The target is a zinc-binding protein, and the binder is a nanobody (VHH) of 119 residues.

Target sequence: MDIQVAKVGVVSCSGEEIPEGTLCRLACRRVLDERPGETVTICLPLFIAGGEEERTFASNYPTITVDGCDKLCAAKATEMLSGKPSKSLSIPEILQKHGLTPPVKLRHFGPEEEAAVKAVAAEIARAVDEVLEEE

Starting nanobody: QVQLVESGGGLVQAGGSLRLSCGASGTDSIILAMGWYRQASGKQRELVASIRSYLGIKYADSVKGRFTISRDNAKNTVYLQMNSLKPEDTAVYYCKALFRDYYVAIYYWGQGTQVTVSS

Modelled complex:
Amino acid sequence: MDIQVAKVGVVSCSGEEIPEGTLCRLACRRVLDERPGETVTICLPLFIAGGEEERTFASNYPTITVDGCDKLCAAKATEMLSGKPSKSLSIPEILQKHGLTPPVKLRHFGPEEEAAVKAVAAEIARAVDEVLEEE
Amino acid sequence: QVQLVESGGGLVQAGGSLRLSCGASGTDSIILAMGWYRQASGKQRELVASIRSYLGIKYADSVKGRFTISRDNAKNTVYLQMNSLKPEDTAVYYCKALFRDYYVAIYYWGQGTQVTVSS
Repeated sequence: MDIQVAKVGVVSCSGEEIPEGTLCRLACRRVLDERPGETVTICLPLFIAGGEEERTFASNYPTITVDGCDKLCAAKATEMLSGKPSKSLSIPEILQKHGLTPPVKLRHFGPEEEAAVKAVAAEIARAVDEVLEEE
Repeated sequence: QVQLVESGGGLVQAGGSLRLSCGASGTDSIILAMGWYRQASGKQRELVASIRSYLGIKYADSVKGRFTISRDNAKNTVYLQMNSLKPEDTAVYYCKALFRDYYVAIYYWGQGTQVTVSS
């Protein structure tokens, strides 16, 4: 009987200048904390600053990217420098799907932003489940 | 420790039927998906059918309409009903299961069961 440990990469944009960036990081962190056995991440700039071992991240792990805006930093950097993401999630699209407004606070989220964080985290978690089940 | 045990393989004439079973034992983990793969001599292992919690049931095109996958969650067992068998279905059939708990997610593979379809 053969076994294979399964891990899914979760890579967030690192933006601090729009609320959607804060939302990316908080939601990705929540999923990483809730699913430490099946998720792994990498610092986005490490694709440039690191070596070949760091750049094989998306070859070693099926990878989900999460981006706060249409620059698609996580998706583009991952594909360019490592490998094609298995799924690429967009904060604006997730918010629209759930009928939620974008947060107005830039970085210091409180109870008012929890619904948005929960919705995005649920979508990331769902994507993790789907990636684990793909052949 | 987790074990996947396949059964139900054997020799059958073309046009016949077989039912494969795969039971999972030794786990208190959540089983997210179970399925069947096959490997003919000299070929790559290929998906035959899978039951997945989030993505649903999937069949290889070559078996659609002839094979049916089902699962008994109470027994942690997956079945493959194989009807209208052809010589091209001859292969070793492997059970695969995806397990998850807080500490780890793991794909497990069974040891395989031989299916031989004679003309």

The site brings together the target's N-terminal segment (Met1 to Ala6), a loop bearing Arg35, Gly37 and Glu38, and the acidic C-terminal end, where a helix carries Arg126, Asp129, Glu130, Leu132, Glu133 and Glu134. Numbering runs sequentially along each chain, without an antibody scheme. All structures and changes in binding described here are computed, and none is measured.

Each mutant is compared with the baseline, the best design so far, which is initially the starting nanobody. Substitutions are always in the binder.

## Mutant 1

Arg100→Asn, Tyr102→Leu and Val104→Met, all in CDR3, give a large predicted loss. In the baseline, Arg100 forms salt bridges with the target's Glu38 and Asp129, despite lying near its Arg35. Tyr102 packs on target Pro36, while Val104 hardly reaches the target. The mutant has no reliable pose from which to read new contacts, but neutral asparagine cannot form salt bridges, a plausible cost.

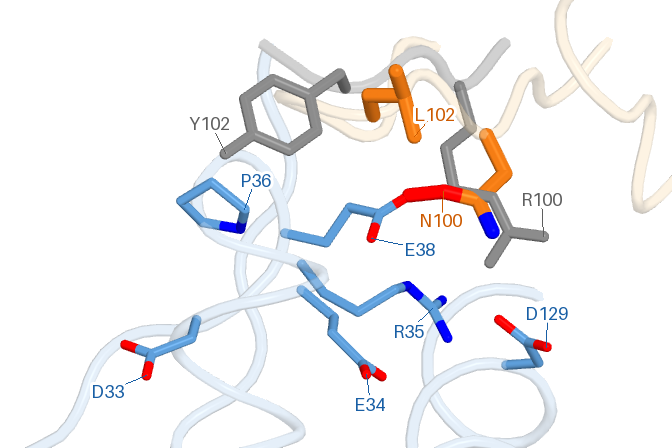
Arg100→Asn and Tyr102→Leu near Arg35, Pro36, Glu38 and Asp129, with old side chains gray, new ones orange and target residues blue. Each close-up shows one of several predicted models, with close polar atoms joined by dashes; only those that persist from model to model count as bonds in the text.

## Mutant 2

With Tyr54→Arg, Arg100→His and Ile106→Phe, predicted affinity falls steeply, and the binder cannot be placed with confidence. Tyr54 in CDR2 hydrogen-bonds to the target's Asp129, and Ile106 packs on its Ile3. Histidine is shorter than arginine and mostly uncharged, so the salt bridges from position 100 may again be missing.

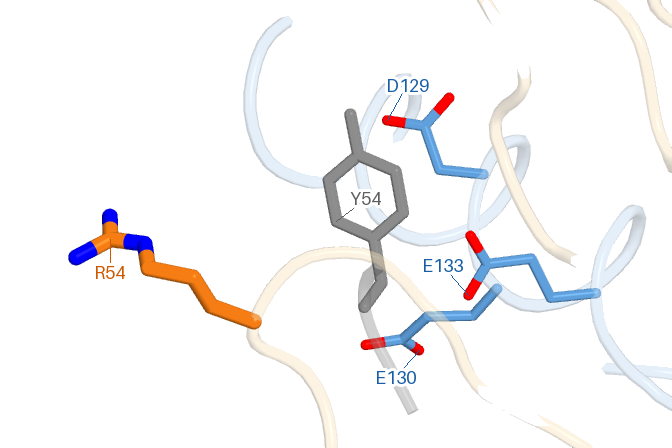
Tyr54→Arg, laid onto the baseline pose, beside target Asp129, Glu130 and Glu133.

## Mutant 3

Leu32→Arg, Val104→Leu and Tyr107→Phe bring a large predicted loss. Tyr107 packs on the target's Gln4, Ala6 and Leu132 and hydrogen-bonds to the Leu132 backbone. Phenylalanine lacks its hydroxyl, and arginine adds charge where Leu32 in CDR1 only grazes target Glu133. With no dependable model of the complex, these effects cannot be separated.

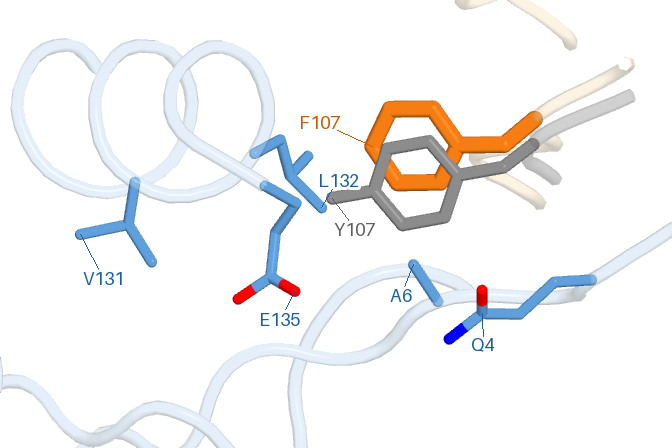
Tyr107→Phe among target Gln4, Ala6, Leu132 and Glu135.

## Mutant 4

After Arg52→Lys, Ser53→Asn and Tyr108→Ser, predicted affinity falls sharply and the binding mode is uncertain. Arg52 and Ser53 both contact the target's Glu133, and Tyr108 rests on its Met1 and Ile3. Serine is probably too small and polar to cover that hydrophobic patch.

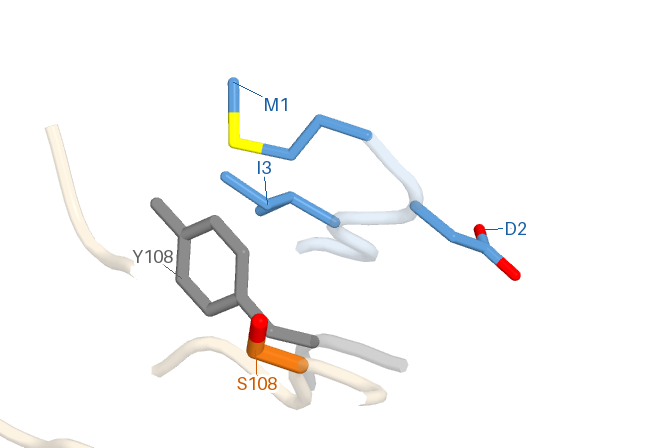
Tyr108→Ser beside target Met1, Asp2 and Ile3.

## Mutant 5

The CDR2 substitutions Ser50→Asn, Arg52→His and Tyr54→Leu produce a large predicted loss, with no trustworthy pose. Ser50 has no lasting target contact. The other substitutions remove a positive charge and a hydrogen-bonding hydroxyl, which likely leaves the loop less suited to the target's Asp129 and Glu133.

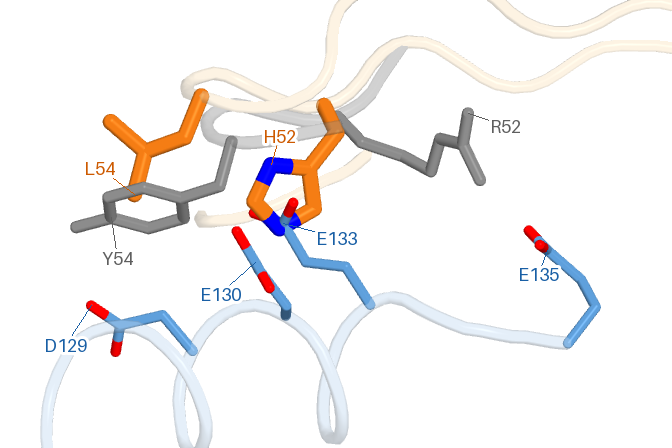
Tyr54→Leu and Arg52→His, laid onto the baseline pose, near target Asp129, Glu130 and Glu133.

## Mutant 6

Ser29→Gly, Tyr54→Arg, Tyr102→Gly and Tyr107→Thr make predicted affinity fall a long way. Ser29 sits clear of the target, but all three tyrosines touch it. Removing their rings while adding flexible glycines may cost packing and loop order, though the modelled complex is too uncertain to show this.

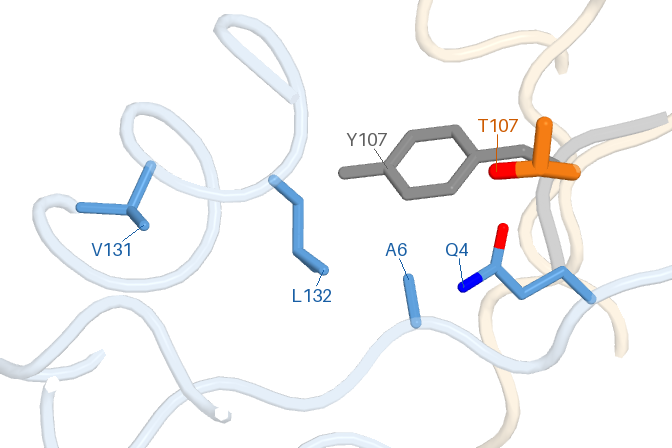
Tyr107→Thr near target Gln4, Ala6 and Leu132.

## Mutant 7

A large predicted loss follows Ala105→Ile, Ile106→Leu and Tyr108→Asn, and no convincing pose emerges. This stretch of the binder pairs with the target's N-terminus like a β-strand: Ala105, Tyr107 and Trp109 make backbone hydrogen bonds to Ala6, Gln4 and Asp2, respectively. A branched side chain at 105 could crowd the pairing, and asparagine at 108 offers little to target Met1 and Ile3.

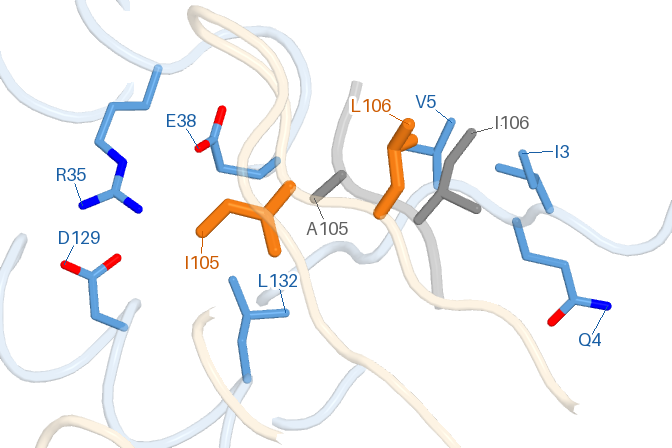
Ala105→Ile and Ile106→Leu near target Ile3, Val5, Glu38 and Leu132.

## Mutant 8

Predicted affinity falls heavily with Leu55→Arg, Tyr103→Asn and Ala105→Trp, leaving the binder's placement unresolved. Leu55 lies against the target's Glu130, Glu133 and Glu134, while Tyr103 just brushes its Gly37. Arginine would seem to suit those glutamates, so the bulk of tryptophan in the paired strand is the more obvious suspect, though unproven.

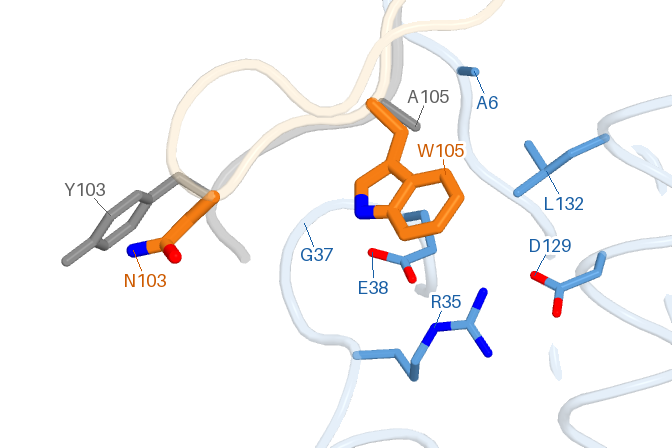
Ala105→Trp and Tyr103→Asn near target Ala6, Gly37, Glu38 and Leu132.

## Mutant 9

With Ser53→Glu, Tyr54→Arg and Tyr103→Gly, predicted affinity rises. Arg54 replaces tyrosine's hydrogen bond to target Asp129 with a salt bridge and keeps the packing and the backbone hydrogen bond to Glu133, although it comes near target Arg126. The binder's Arg52 and Lys58 also gain salt bridges to target Glu134. Glu53 and Gly103 touch the target only lightly, and the binder's Leu55 and Tyr102 stop packing on Glu133 and Pro36, respectively.

Better charge pairing with the helix probably outweighs the lost contacts. Arg54 was also present in mutants 2 and 6, so their losses may stem from its companions. All three substitutions enter the baseline.

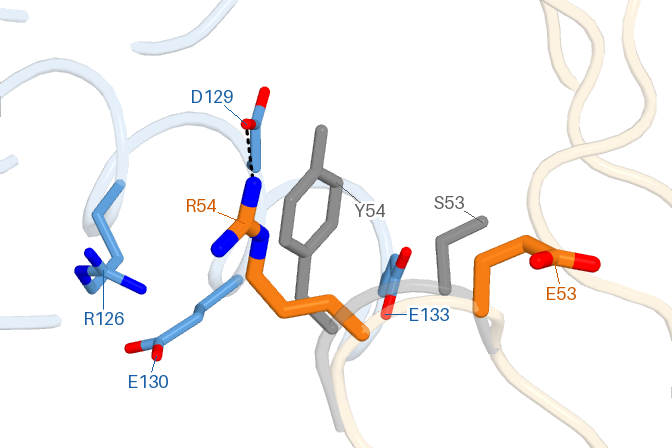
Tyr54→Arg and Ser53→Glu beside target Arg126, Asp129, Glu130 and Glu133.

## Mutant 10

Leu32→Asn, Arg100→Val and Gly103→Lys cause a large predicted loss against the new baseline, and the pose becomes unreliable. Positions 32 and 103 have only glancing contacts to lose. Valine at 100 cannot bridge the target's Glu38 and Asp129, which again suggests that the arginine matters.

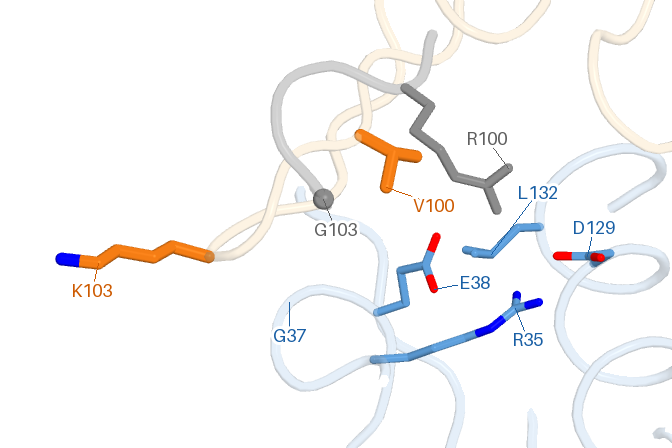
Arg100→Val and Gly103→Lys near target Arg35, Gly37, Glu38 and Asp129.

## Mutant 11

For Arg54→Gln, Leu98→Ile, Val104→Asp and Tyr107→Phe, the predicted loss is large and no binding mode is well supported. Glutamine gives up the charge paired with target Asp129, and aspartate brings a negative charge near target Glu38. Isoleucine may also disturb the fit of Leu98 against the target's Leu132 and Glu133.

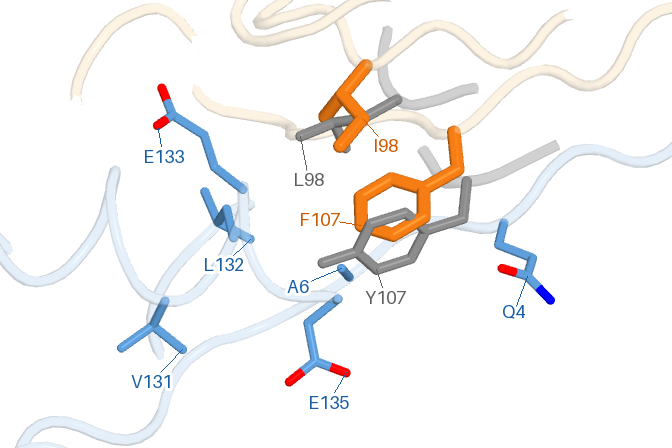
Tyr107→Phe and Leu98→Ile near target Gln4, Ala6, Leu132 and Glu133.

## Mutant 12

Arg54→Gln, Lys96→Arg and Tyr107→Thr send predicted affinity far below the baseline, again without a credible pose. Lys96 hydrogen-bonds to the backbone of the target's last residue, Glu135, and arginine could in principle do likewise. The missing charge at 54 and the reduced hydrophobic surface at 107 are likelier causes.

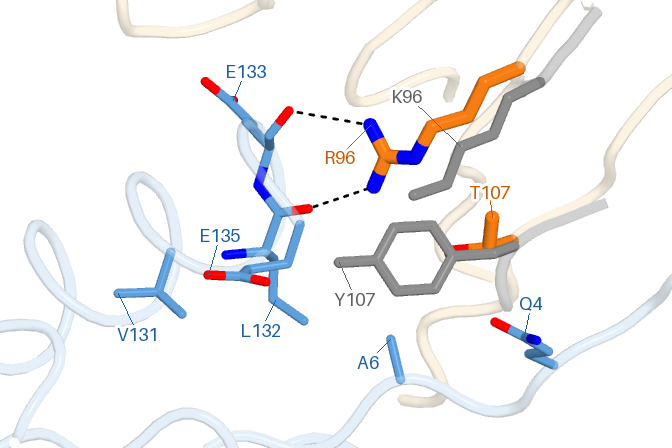
Tyr107→Thr and Lys96→Arg near target Gln4, Ala6, Leu132 and Glu135.

## Mutant 13

Leu32→Met, Tyr102→Glu, Val104→Leu and Tyr107→Ile yield a predicted gain. Where Leu32 scarcely reached the helix, the longer, flexible Met32 packs on the target's Asp129, Leu132 and Glu133. Leu104 settles against target Gly37, and position 102 has no persistent contact before or after. Ile107 keeps the backbone bond to target Gln4 and the packing on Ala6 but gives up tyrosine's other contacts, including those with Leu132. The binder's Ala105 also stops packing on Glu38.

The new packing, especially from Met32, may more than compensate. Tyrosine's hydroxyl at 107 is evidently dispensable here, so its absence is not a sufficient explanation for earlier losses. This mutant becomes the baseline.

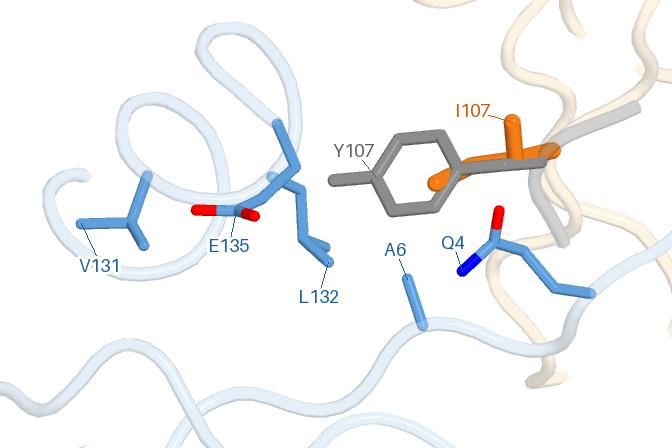
Tyr107→Ile among target Gln4, Ala6, Leu132 and Glu135.

## Mutant 14

Predicted affinity rises with Ser29→Gly, Ile30→Thr and Phe99→Ile. None of these positions holds a steady contact with the target, before or after, although the binder's Ala105 regains its packing on target Glu38. The contacts explain little here, and an indirect effect on loop shape is possible. All three are carried forward.

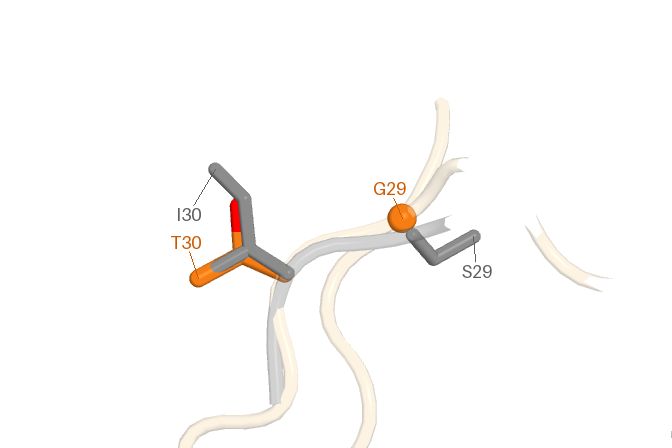
Ser29→Gly and Ile30→Thr, with no target residue close enough to be drawn.

## Mutant 15

Arg54→Lys, Leu55→Phe and Lys96→Arg result in a large predicted loss. Lys54 still pairs with target Asp129 but no longer packs on Arg126, Glu130 or Glu133, and it lies near the like-charged Arg35. Phe55 takes over that packing while leaving target Glu134, and Arg96 keeps the bond to Glu135.

The binder's positions 53, 54 and 55 all lose their backbone hydrogen bonds to target Glu133. This suggests that CDR2 has shifted out of its seat on the helix, a cost that new packing by the binder's Ala33 and Ile106 apparently cannot repay.

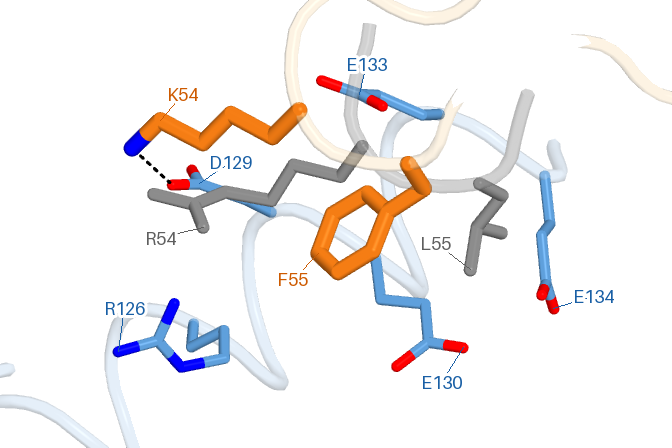
Arg54→Lys and Leu55→Phe beside target Arg126, Asp129, Glu130, Glu133 and Glu134.

## Mutant 16

With Arg54→Lys, Gly103→Ser and Leu104→Ser, predicted affinity falls, though less severely. Lys54 now keeps both the salt bridge to target Asp129 and the backbone bond to Glu133, yet still lacks arginine's packing on Arg126 and Glu130. Ser103 gains packing on target Pro36 and backbone bonds to Gly37 and Glu38, while Ser104 loses leucine's packing on Gly37. Added hydrogen bonds thus need not improve a design, and the thinner packing at 54 and 104 may account for the decline.

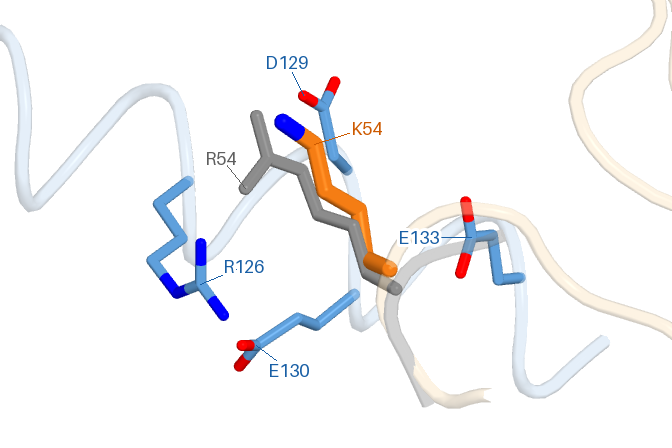
Arg54→Lys beside target Arg126, Asp129, Glu130 and Glu133.

## Mutant 17

Arg54→Tyr, Leu98→Tyr and Arg100→Tyr lead to a large predicted loss, and the complex cannot be modelled with confidence. The starting design accommodated tyrosine at 54, but this mutant loses both arginines that pair with target Asp129. A ring at 98 may also crowd the target's Leu132 and Glu133.

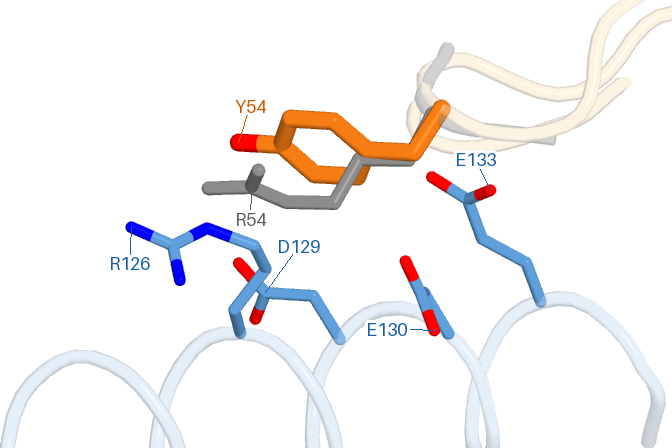
Arg54→Tyr, laid onto the baseline pose, near target Arg126, Asp129, Glu130 and Glu133.

## The resulting design

The best design is mutant 14, which also carries the substitutions of mutants 9 and 13. It shows a large predicted gain over the starting nanobody, and its interface is modelled with confidence.

Final nanobody: QVQLVESGGGLVQAGGSLRLSCGASGTDGTIMAMGWYRQASGKQRELVASIRERLGIKYADSVKGRFTISRDNAKNTVYLQMNSLKPEDTAVYYCKALIRDEGLAIIYWGQGTQVTVSS

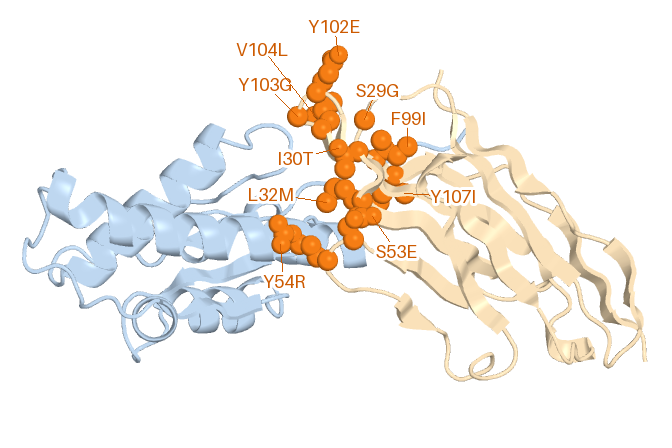
The whole final complex, with the target pale blue, the binder pale orange and side chains that differ from the start as orange spheres.

## What the target wants

No substitution was tested alone, so preferences at single positions are inferences. Facing the acidic helix, the predictions favor positive side chains: Arg54 for the target's Asp129, Arg100 for its Asp129 and Glu38, and Arg52 for its Glu134. Every mutant that replaces Arg100 shows a large predicted loss. At 54, arginine appears to supply broader packing than lysine as well as charge. The backbone of binder residues 53 to 55 should stay hydrogen-bonded to target Glu133, with leucine kept at 55, while Lys96 reaches the backbone of Glu135.

The predictions also favor aliphatic packing, with Met32 and Leu98 on the target's Leu132 and Glu133, and Leu104 on its Gly37. Along the target's N-terminus, the backbone pairing of binder residues 105, 107 and 109 is worth preserving, with small alanine at 105, hydrophobic isoleucine at 107, and Tyr108 covering Met1 and Ile3. The changes to avoid are neutral replacements for these arginines, bulk at 105, small polar residues at 107 or 108, and anything that pulls CDR2 away from Glu133.